# Nanobody substitutions against glutathione S-transferase GST-6.0

A histidine on a helix, with nonpolar side chains nearby, marks this site on glutathione S-transferase GST-6.0 from Alphaproteobacteria. All structures and binding effects described here are computed, not measured.

Target sequence: MAQYTLYCAPNTYAMCAHAVLEEVGADYTIHWVELFTDTPDPAFLAASPHCRTPALLGPDGTVFETGAVALYIAERHPGAGLVIPPDAPRRGTFLQWIHYLASTLQPDVIIQYHPEFYHSGPELQDALKDASMQRLSRVFATLEAALSEGPFFFGANPTVPDFILGTQTLWDVIFPGGDISRYPNITRHREALCQRSSVVNMLAQHHAETALRSGSNA

Starting nanobody: EVQLVESGGGLVQPGGSLRLSCAASGFFLMLYNMSWVRQAPGKGLEWVATIDFLGKTKDYVDSVKGRFTISRDNAKKSLYLQMNSLRAEDTAVYYCAKPKFFRDEIDYRGQGTLVTVSS

In silico complex, binder last:
Amino acid sequence: MAQYTLYCAPNTYAMCAHAVLEEVGADYTIHWVELFTDTPDPAFLAASPHCRTPALLGPDGTVFETGAVALYIAERHPGAGLVIPPDAPRRGTFLQWIHYLASTLQPDVIIQYHPEFYHSGPELQDALKDASMQRLSRVFATLEAALSEGPFFFGANPTVPDFILGTQTLWDVIFPGGDISRYPNITRHREALCQRSSVVNMLAQHHAETALRSGSNA
Amino acid sequence: EVQLVESGGGLVQPGGSLRLSCAASGFFLMLYNMSWVRQAPGKGLEWVATIDFLGKTKDYVDSVKGRFTISRDNAKKSLYLQMNSLRAEDTAVYYCAKPKFFRDEIDYRGQGTLVTVSS
């Protein structure tokens, strides 16, 4: 049995956890799940009360929430260098960025993709997307400044918050006008993260799963 | 703004060669499997070739296998189609096509470049 099982769907926040598992060289398997189904896999539902990905089955039981899963994996593999330790300088800022990305950025990103989670009416869905885009503009200005010395939050090598951010910046629609080029530091961050073998390997597996779903249509 | 600009079309005799280029902008090309599609006069769109995001896996419609080669250069944000041993039935407007993220469905295509194979 692998050390971890990641409950995963392609093109979701599970990409973050998947890339972190690859980055630390973990012994893991992917349990591909179908989202938005009337008959969810019982093991997935038990691990993820809202049937959202990622959810992780590890040695200590199940963990959900993207930031929690990523940090949990990274702290169990300290040799990969993804964590600023509790007694180190900048630990507070490390926690700050993890929670900023999970609590301030992610809710407005979700509205851009899934306004229907918040309202059934198309006009109100459009209004939600417009309002969330105004908030995202301020969030991206903050992140742009934070990455000024870059490419990553804490220097030349990534840590957990870089994987949390990089998953979301793959989705061009979250930027004003769909255009990341307004944010040169965030652009540099995405390019640097996507050159890592962990991210390339994760993307290849998500592309392969997407292709299977399209061909099988099952 | 997503833009795909095809070039390299023209008039060529049967058995000749052409190399088509597609300049991509407004999106991160490296994330996408990319395709060439074509439209012969009075016909619908026909899929020609697809290349995966790494450039490793390439697929072709049977009628062009062994004659056409798809390639990409992610650093130059470009997609290519080398067409050899051209035949009259290859006459079409050729389009470079971007799918929706992690989907097969075409999201955008360019204005196209005309290839005419005529004796």
């Amino acid at each position: 049995m692998a050390q971890y099982t990641l409950y995963c769907a392609p093109n979701t926040y599970a990409m973050c956890a998947h890339a972190v598992l690859e980055e630390v060289g973990a012994d893991y398997t992917i349990h591909w799940v179908e989202l938005f189904t009337d008959t969810p896999d019982p093991a997935f539902l038990a691990a993820s009360p809202h049937c959202r990905t990622p959810a992780l089955l590890g040695p200590d039981g199940t963990v959900f929430e993207t930031g929690a899963v990523a940090l949990y994996i990274a702290e169990r593999h300290p040799g990969a260098g993804l964590v600023i330790p509790p007694d180190a300088p900048r630990r507070g800022t490390f926690l700050q960025w993890i929670h900023y990305l999970a609590s301030t950025l992610q809710p407005d990103v979700i509205i851009q993709y899934h306004p229907e989670f918040y309202h059934s009416g198309p006009e109100l869905q459009d209004a939600l997307k417009d309002a969330s885009m105004q908030r995202l503009s301020r969030v991206f200005a903050t992140l742009e400044a934070a990455l000024s010395e870059g490419p990553f939050f804490f220097g030349a090598n990534p840590t957990v918050p870089d994987f949390i951010l990089g998953t979301q910046t793959l989705w061009d629609v979250i930027f004003p006008g769909g255009d990341i080029s307004r944010y040169p530091n965030i652009t540099r961050h995405r390019e640097a993260l996507c050159q890592r073998s962990s991210v390339v390997n994760m993307l290849a597996q998500h592309h392969a799963e997407t292709a299977l779903r399209s061909g099988s249509n099952a | 703004e997503v833009q795909l600009v095809e070039s390299g079309g023209g008039l060529v005799q049967p058995g000749g060669s052409l190399r088509l280029s597609c300049a991509a902008s407004g999106f991160f090309l490296m994330l996408y499997n990319m395709s060439w599609v074509r439209q012969a006069p009075g016909k619908g769109l026909e899929w020609v070739a697809t290349i995966d995001f790494l450039g490793k896996t390439k697929d072709y419609v049977d009628s062009v296998k062994g004659r056409f080669t798809i390639s990409r250069d992610n650093a130059k944000k470009s997609l290519y189609l080398q067409m050899n041993s051209l035949r009259a039935e290859d006459t079409a407007v050729y389009y470079c096509a971007k799918p929706k993220f992690f989907r097969d469905e075409i999201d955008y295509r360019g204005q196209g470049t005309l290839v005419t194979v005529s004796s």

Numbering runs sequentially along each chain, without an antibody scheme. The histidine is target H207, which the starting binder meets with L31 in CDR1, F53 in CDR2 and F102 in CDR3. Each round makes substitutions in the template, the best binder so far, and is judged against it.

## Round 1: F to W at position 28

Binder F28, in CDR1, lies against target R190, E191 and C194. The binder with W here is predicted to underperform the template. It has no reliable modelled placement, and the larger ring may fit this helical surface poorly.

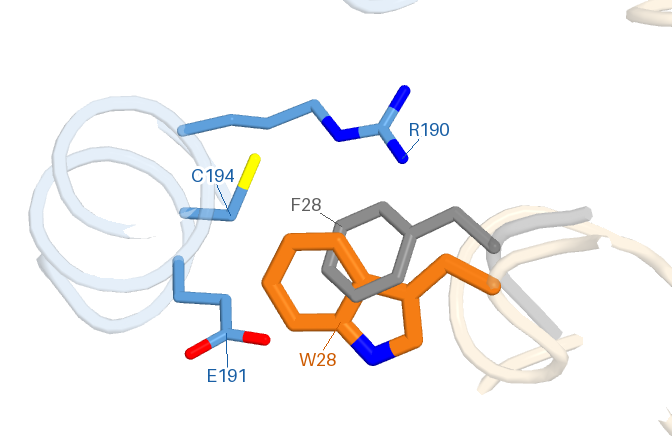
F to W at position 28, with the old side chain gray, the new one orange, and target R190, E191 and C194 blue. Only one of the repeated predictions is pictured each time, with dashes for its possible hydrogen bonds; the text counts only contacts that most of the models share.

## Round 2: M to F at position 30, N to D at position 33

In CDR1, M30 rests on target C194, and N33 grazes target H207. The takeaway for this pair: predicted binding deteriorates. The new contacts are uncertain, and this round cannot separate the two effects.

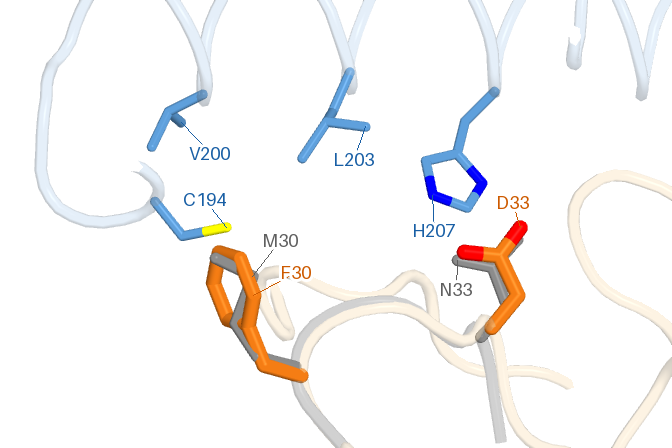
M to F at position 30 and N to D at position 33, with target C194 and H207.

## Round 3: N to D at position 33

Binder N33, at the edge of target H207, now changes by itself. Upon this substitution, the complex is expected to form less readily. No dependable pose emerges, but a charge may be unwelcome here.

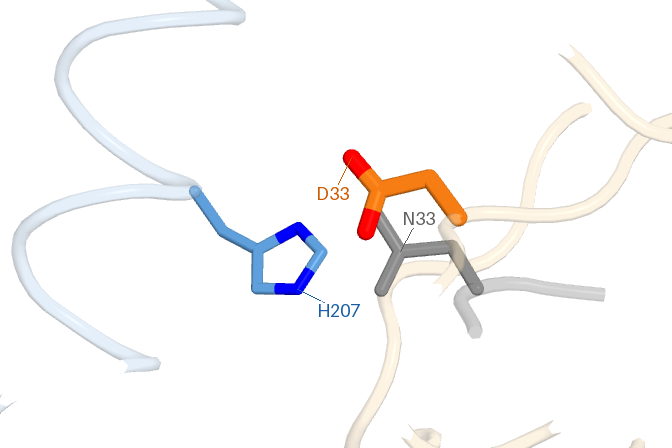
N to D at position 33, with target H207.

## Round 4: M to W at position 30, F to I at position 53

Binder M30 touches target C194, while F53 covers target L203, A204 and H207. This variant is predicted to bind less tightly than the template. Its placement is unresolved, and either substitution could be responsible.

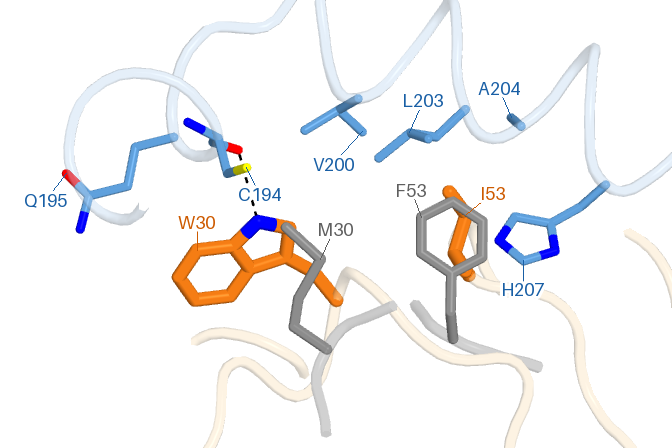
M to W at position 30 and F to I at position 53, with target C194, L203 and H207.

## Round 5: F to D at position 28

A short acid replaces the ring lying along target R190, E191 and C194. The resulting binder underperforms the template in the prediction. Its contacts are unclear, though D plausibly gives up nonpolar packing and may repel E191.

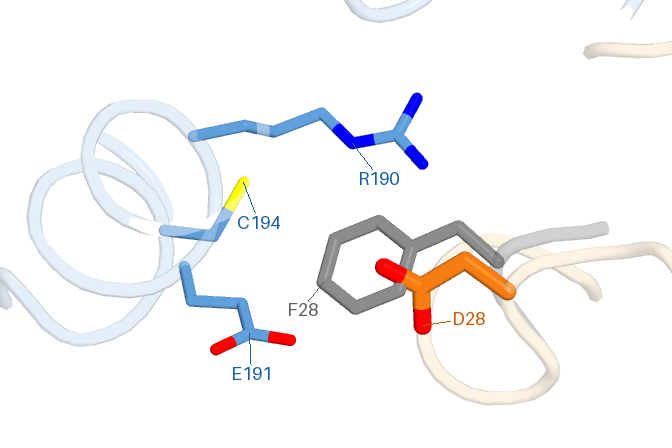
F to D at position 28, with target R190, E191 and C194.

## Round 6: L to W at position 31

Binder L31 sits against target L170, and its backbone hydrogen-bonds to target H207. The takeaway for W: computed binding weakens. No trustworthy pose shows why, but the indole may be too bulky.

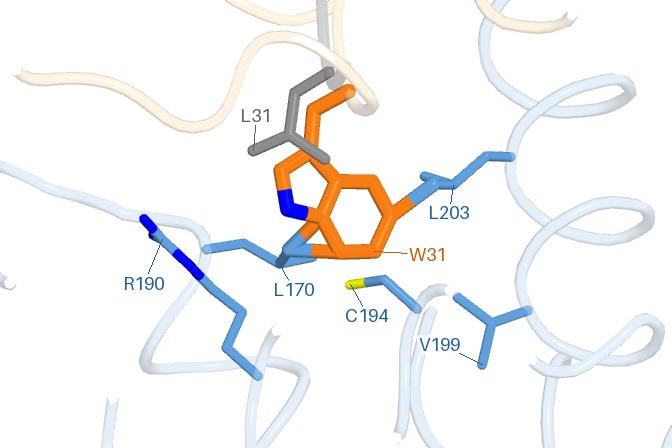
L to W at position 31, with target L170, C194 and L203.

## Round 7: F to Y at position 53

This adds a hydroxyl to the ring covering target L203, A204 and H207. With it, the complex is predicted to form less readily. The geometry is uncertain, but burying a polar group on this largely nonpolar patch could be costly.

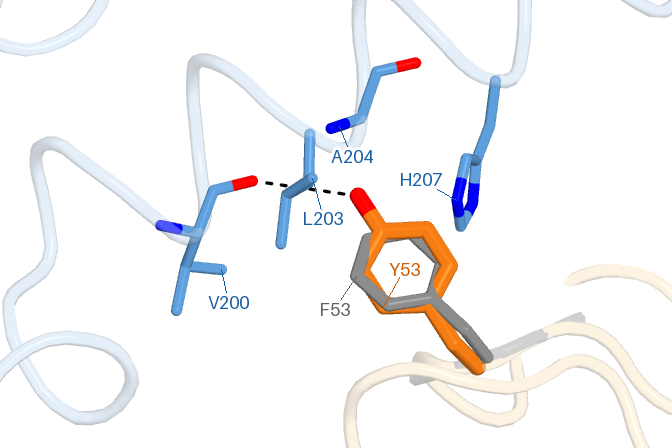
F to Y at position 53, with target V200, L203, A204 and H207.

## Round 8: L to F at position 29

L29, in CDR1, makes no lasting contact with the target. Taken alone, the F variant is expected to bind less tightly than the template. It cannot be placed reliably, and the contacts do not explain the loss.

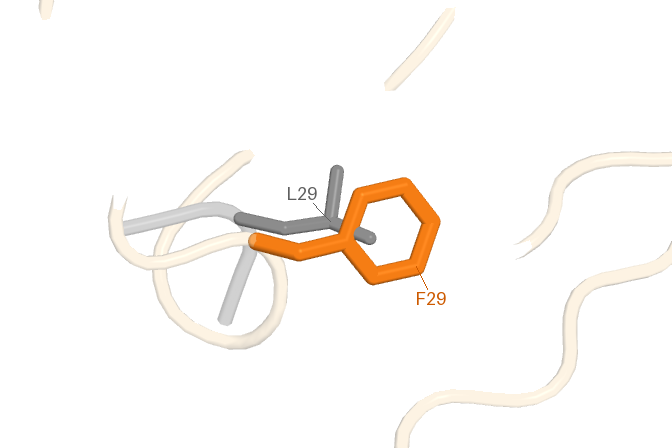
L to F at position 29, with no target residue near enough to draw.

## Round 9: F to N at position 27

F27, also in CDR1, only brushes target D172. The binder with N is predicted to underperform the template. Its pose is unsettled; perhaps the ring helps shape the loop.

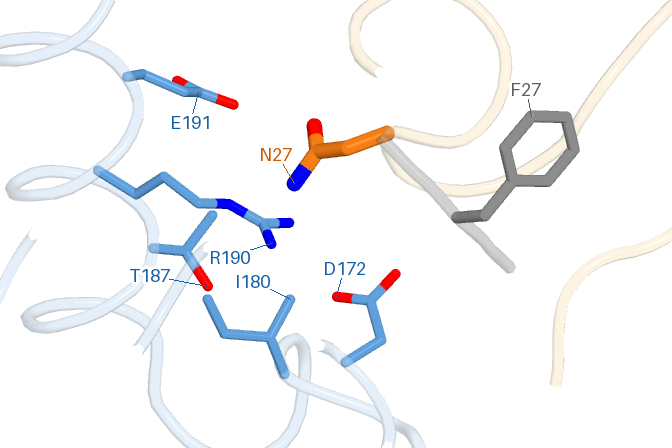
F to N at position 27, overlaid on the template's pose, with target D172, I180 and R190.

## Round 10: L to F at position 54

L54, in CDR2, leans on target V200. The takeaway for F: modelled binding deteriorates. The new contacts are unknown, but a flat ring may fit against valine less well than a branched chain does.

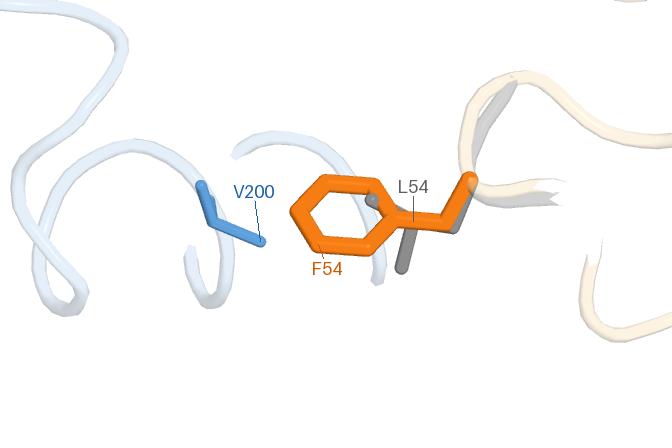
L to F at position 54, overlaid on the template's pose, with target V200.

## Round 11: M to W at position 30, F to L at position 53

Binder M30 meets target C194, and F53 spans target L203, A204 and H207. After both substitutions, the complex is expected to form less readily. With no clear pose, added bulk at 30 and the lost ring at 53 both remain possible causes.

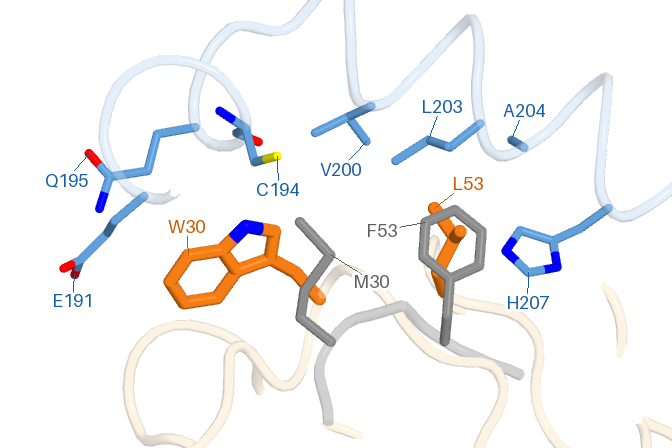
M to W at position 30 and F to L at position 53, with target C194, L203 and H207.

## Round 12: M to G at position 30

This removes the side chain resting on target C194. On its own, G is predicted to make binding less tight, so the starting design remains the template. The variant lacks a convincing placement; lost packing or a floppier loop could explain the decline.

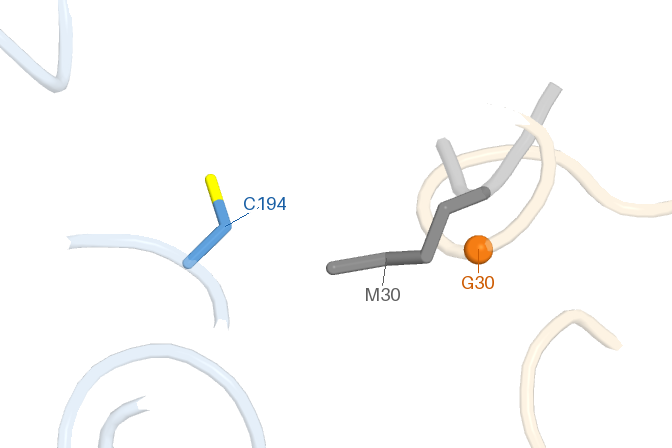
M to G at position 30, with target C194.

## Round 13: F to L at position 101

F101, in CDR3, presses against target N11, L170 and W171. The binder with L is predicted to outbind the template and takes its place. L101 only skims N11 and W171, while binder L31 gains packing against target L203. The smaller side chain may let CDR1 settle closer.

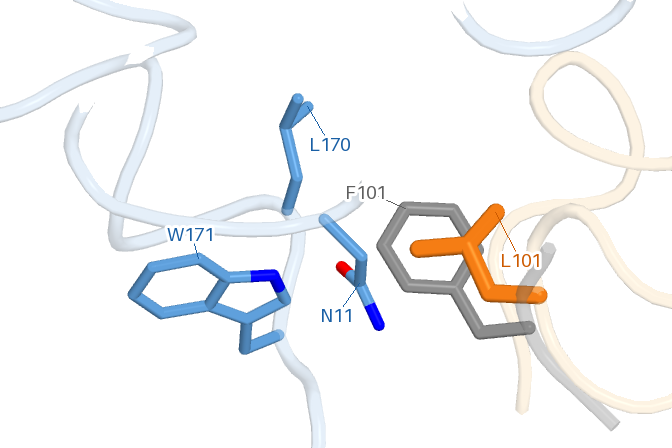
F to L at position 101, with target N11, L170 and W171.

## Round 14: N to K at position 33

Binder N33 lightly touches target H207. The takeaway for K: predicted binding deteriorates sharply. No reliable pose results. Since D also loses, the position seems to prefer a small, neutral residue.

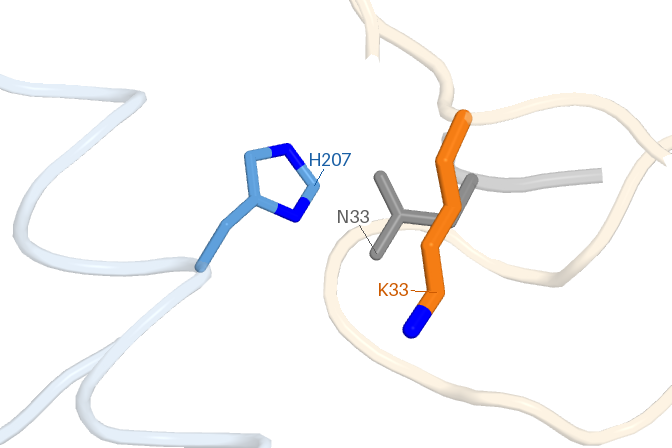
N to K at position 33, with target H207.

## Round 15: R to W at position 103

R103, in CDR3, just reaches target T210. Upon substitution with W, the complex is predicted to form more readily, and this variant becomes the template. W103 lies against target T210 and R213. The added packing may help, as may removing a positive charge near R213.

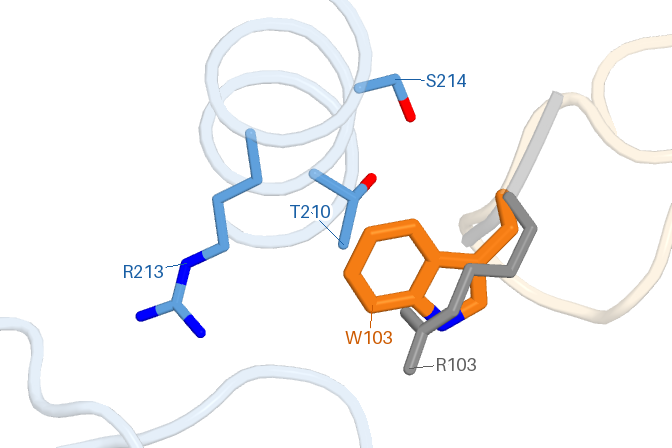
R to W at position 103, with target T210, R213 and S214.

## Round 16: L to F at position 101, F to L at position 102

Binder L101 grazes target N11, L170 and W171. F102 nestles among target N11, M15, L203, H206, H207 and T210, with a backbone hydrogen bond to T210. The double variant is expected to bind less tightly than the template.

F101 regains its earlier packing, while binder L31 loses target L203. L102 keeps the hydrogen bond but no longer packs against M15, L203 or T210. Undoing round 13 probably contributes, so the cost of L102 alone is unknown.

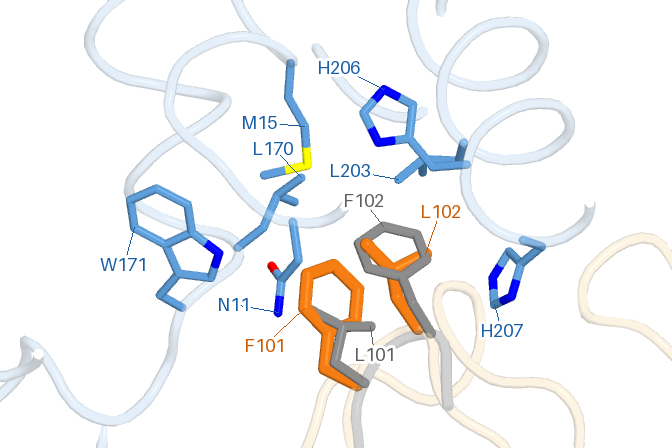
L to F at position 101 and F to L at position 102, with target N11, M15, W171 and L203.

## Round 17: W to G at position 103, D to T at position 104

Binder W103 rests on target T210 and R213, and D104 brushes target S214. The binder with both substitutions is predicted to outbind the template, and both carry forward.

G103 and T104 make only glancing contact with T210 and S214 respectively, and binder F102 loses its backbone hydrogen bond to T210. These contacts do not explain the gain, and neither substitution can be credited alone.

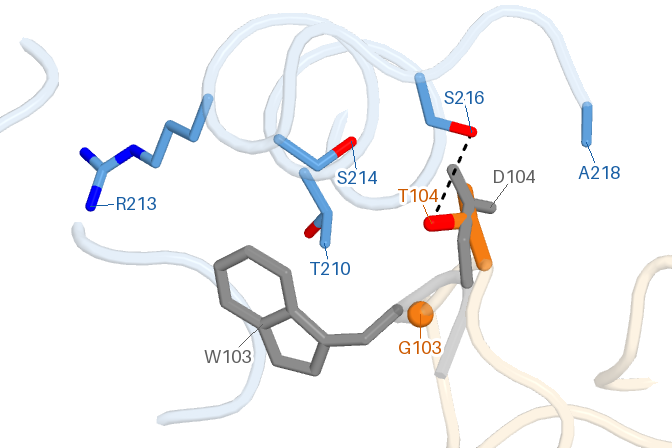
W to G at position 103 and D to T at position 104, with target T210, R213 and S214.

## Round 18: L to D at position 31

Binder L31 now contacts target L170 and L203 and keeps its backbone hydrogen bond to target H207. The takeaway for D: computed binding deteriorates greatly, and the template stays. The pose is uncertain, but burying a charge between leucines is a likely penalty.

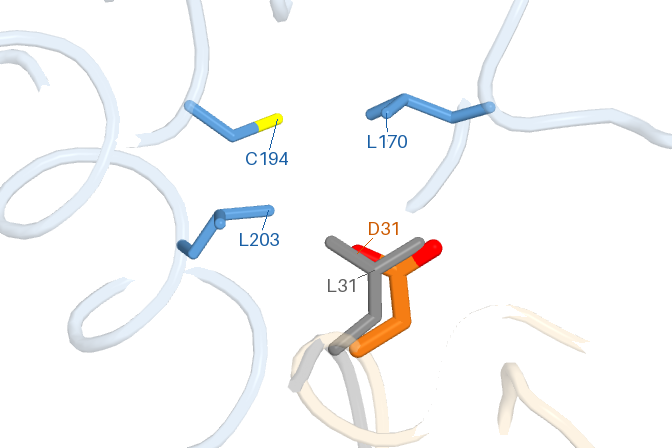
L to D at position 31, overlaid on the template's pose, with target L170, C194 and L203.

## The resulting design

The best design is the round 17 variant, carrying F to L at position 101, R to G at position 103 and D to T at position 104. Its predicted binding is far better than the start's, with moderate confidence in the modelled interface.

Final sequence: EVQLVESGGGLVQPGGSLRLSCAASGFFLMLYNMSWVRQAPGKGLEWVATIDFLGKTKDYVDSVKGRFTISRDNAKKSLYLQMNSLRAEDTAVYYCAKPKLFGTEIDYRGQGTLVTVSS

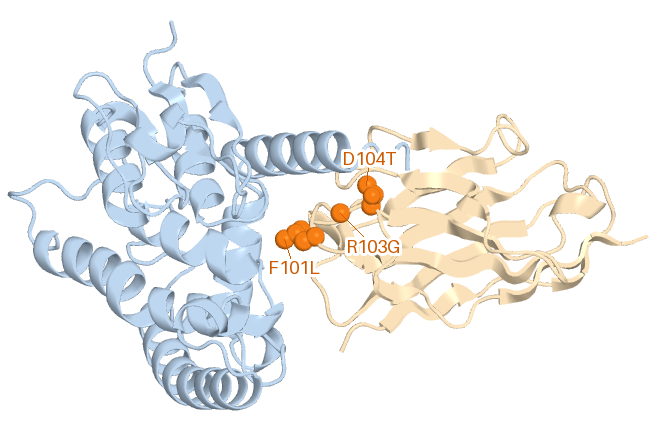
The whole final complex, with the target pale blue, the binder pale orange and side chains that differ from the start as orange spheres.

## What this target wants from a binder

The predictions favor nonpolar side chains of particular sizes on this mostly helical site. Binder F102 sits among target N11, M15, L203, H206, H207 and T210, and binder F53 covers target V200, L203, A204 and H207. Binder L31 bridges target L170 and L203 while its backbone bonds to H207. Around this core, binder F28 lies along target R190, E191 and C194, binder M30 meets C194, and binder L54 meets V200.

In CDR3, the predictions prefer L to F at position 101, and favor G103 with T104 as a pair, although all touch the target only lightly. They disfavor charge at binder positions 28, 31 and 33, extra bulk at 28, 31 and 54, a hydroxyl on F53, and loss of the M30 side chain. They also favor keeping binder F27 and L29, despite their having little or no target contact.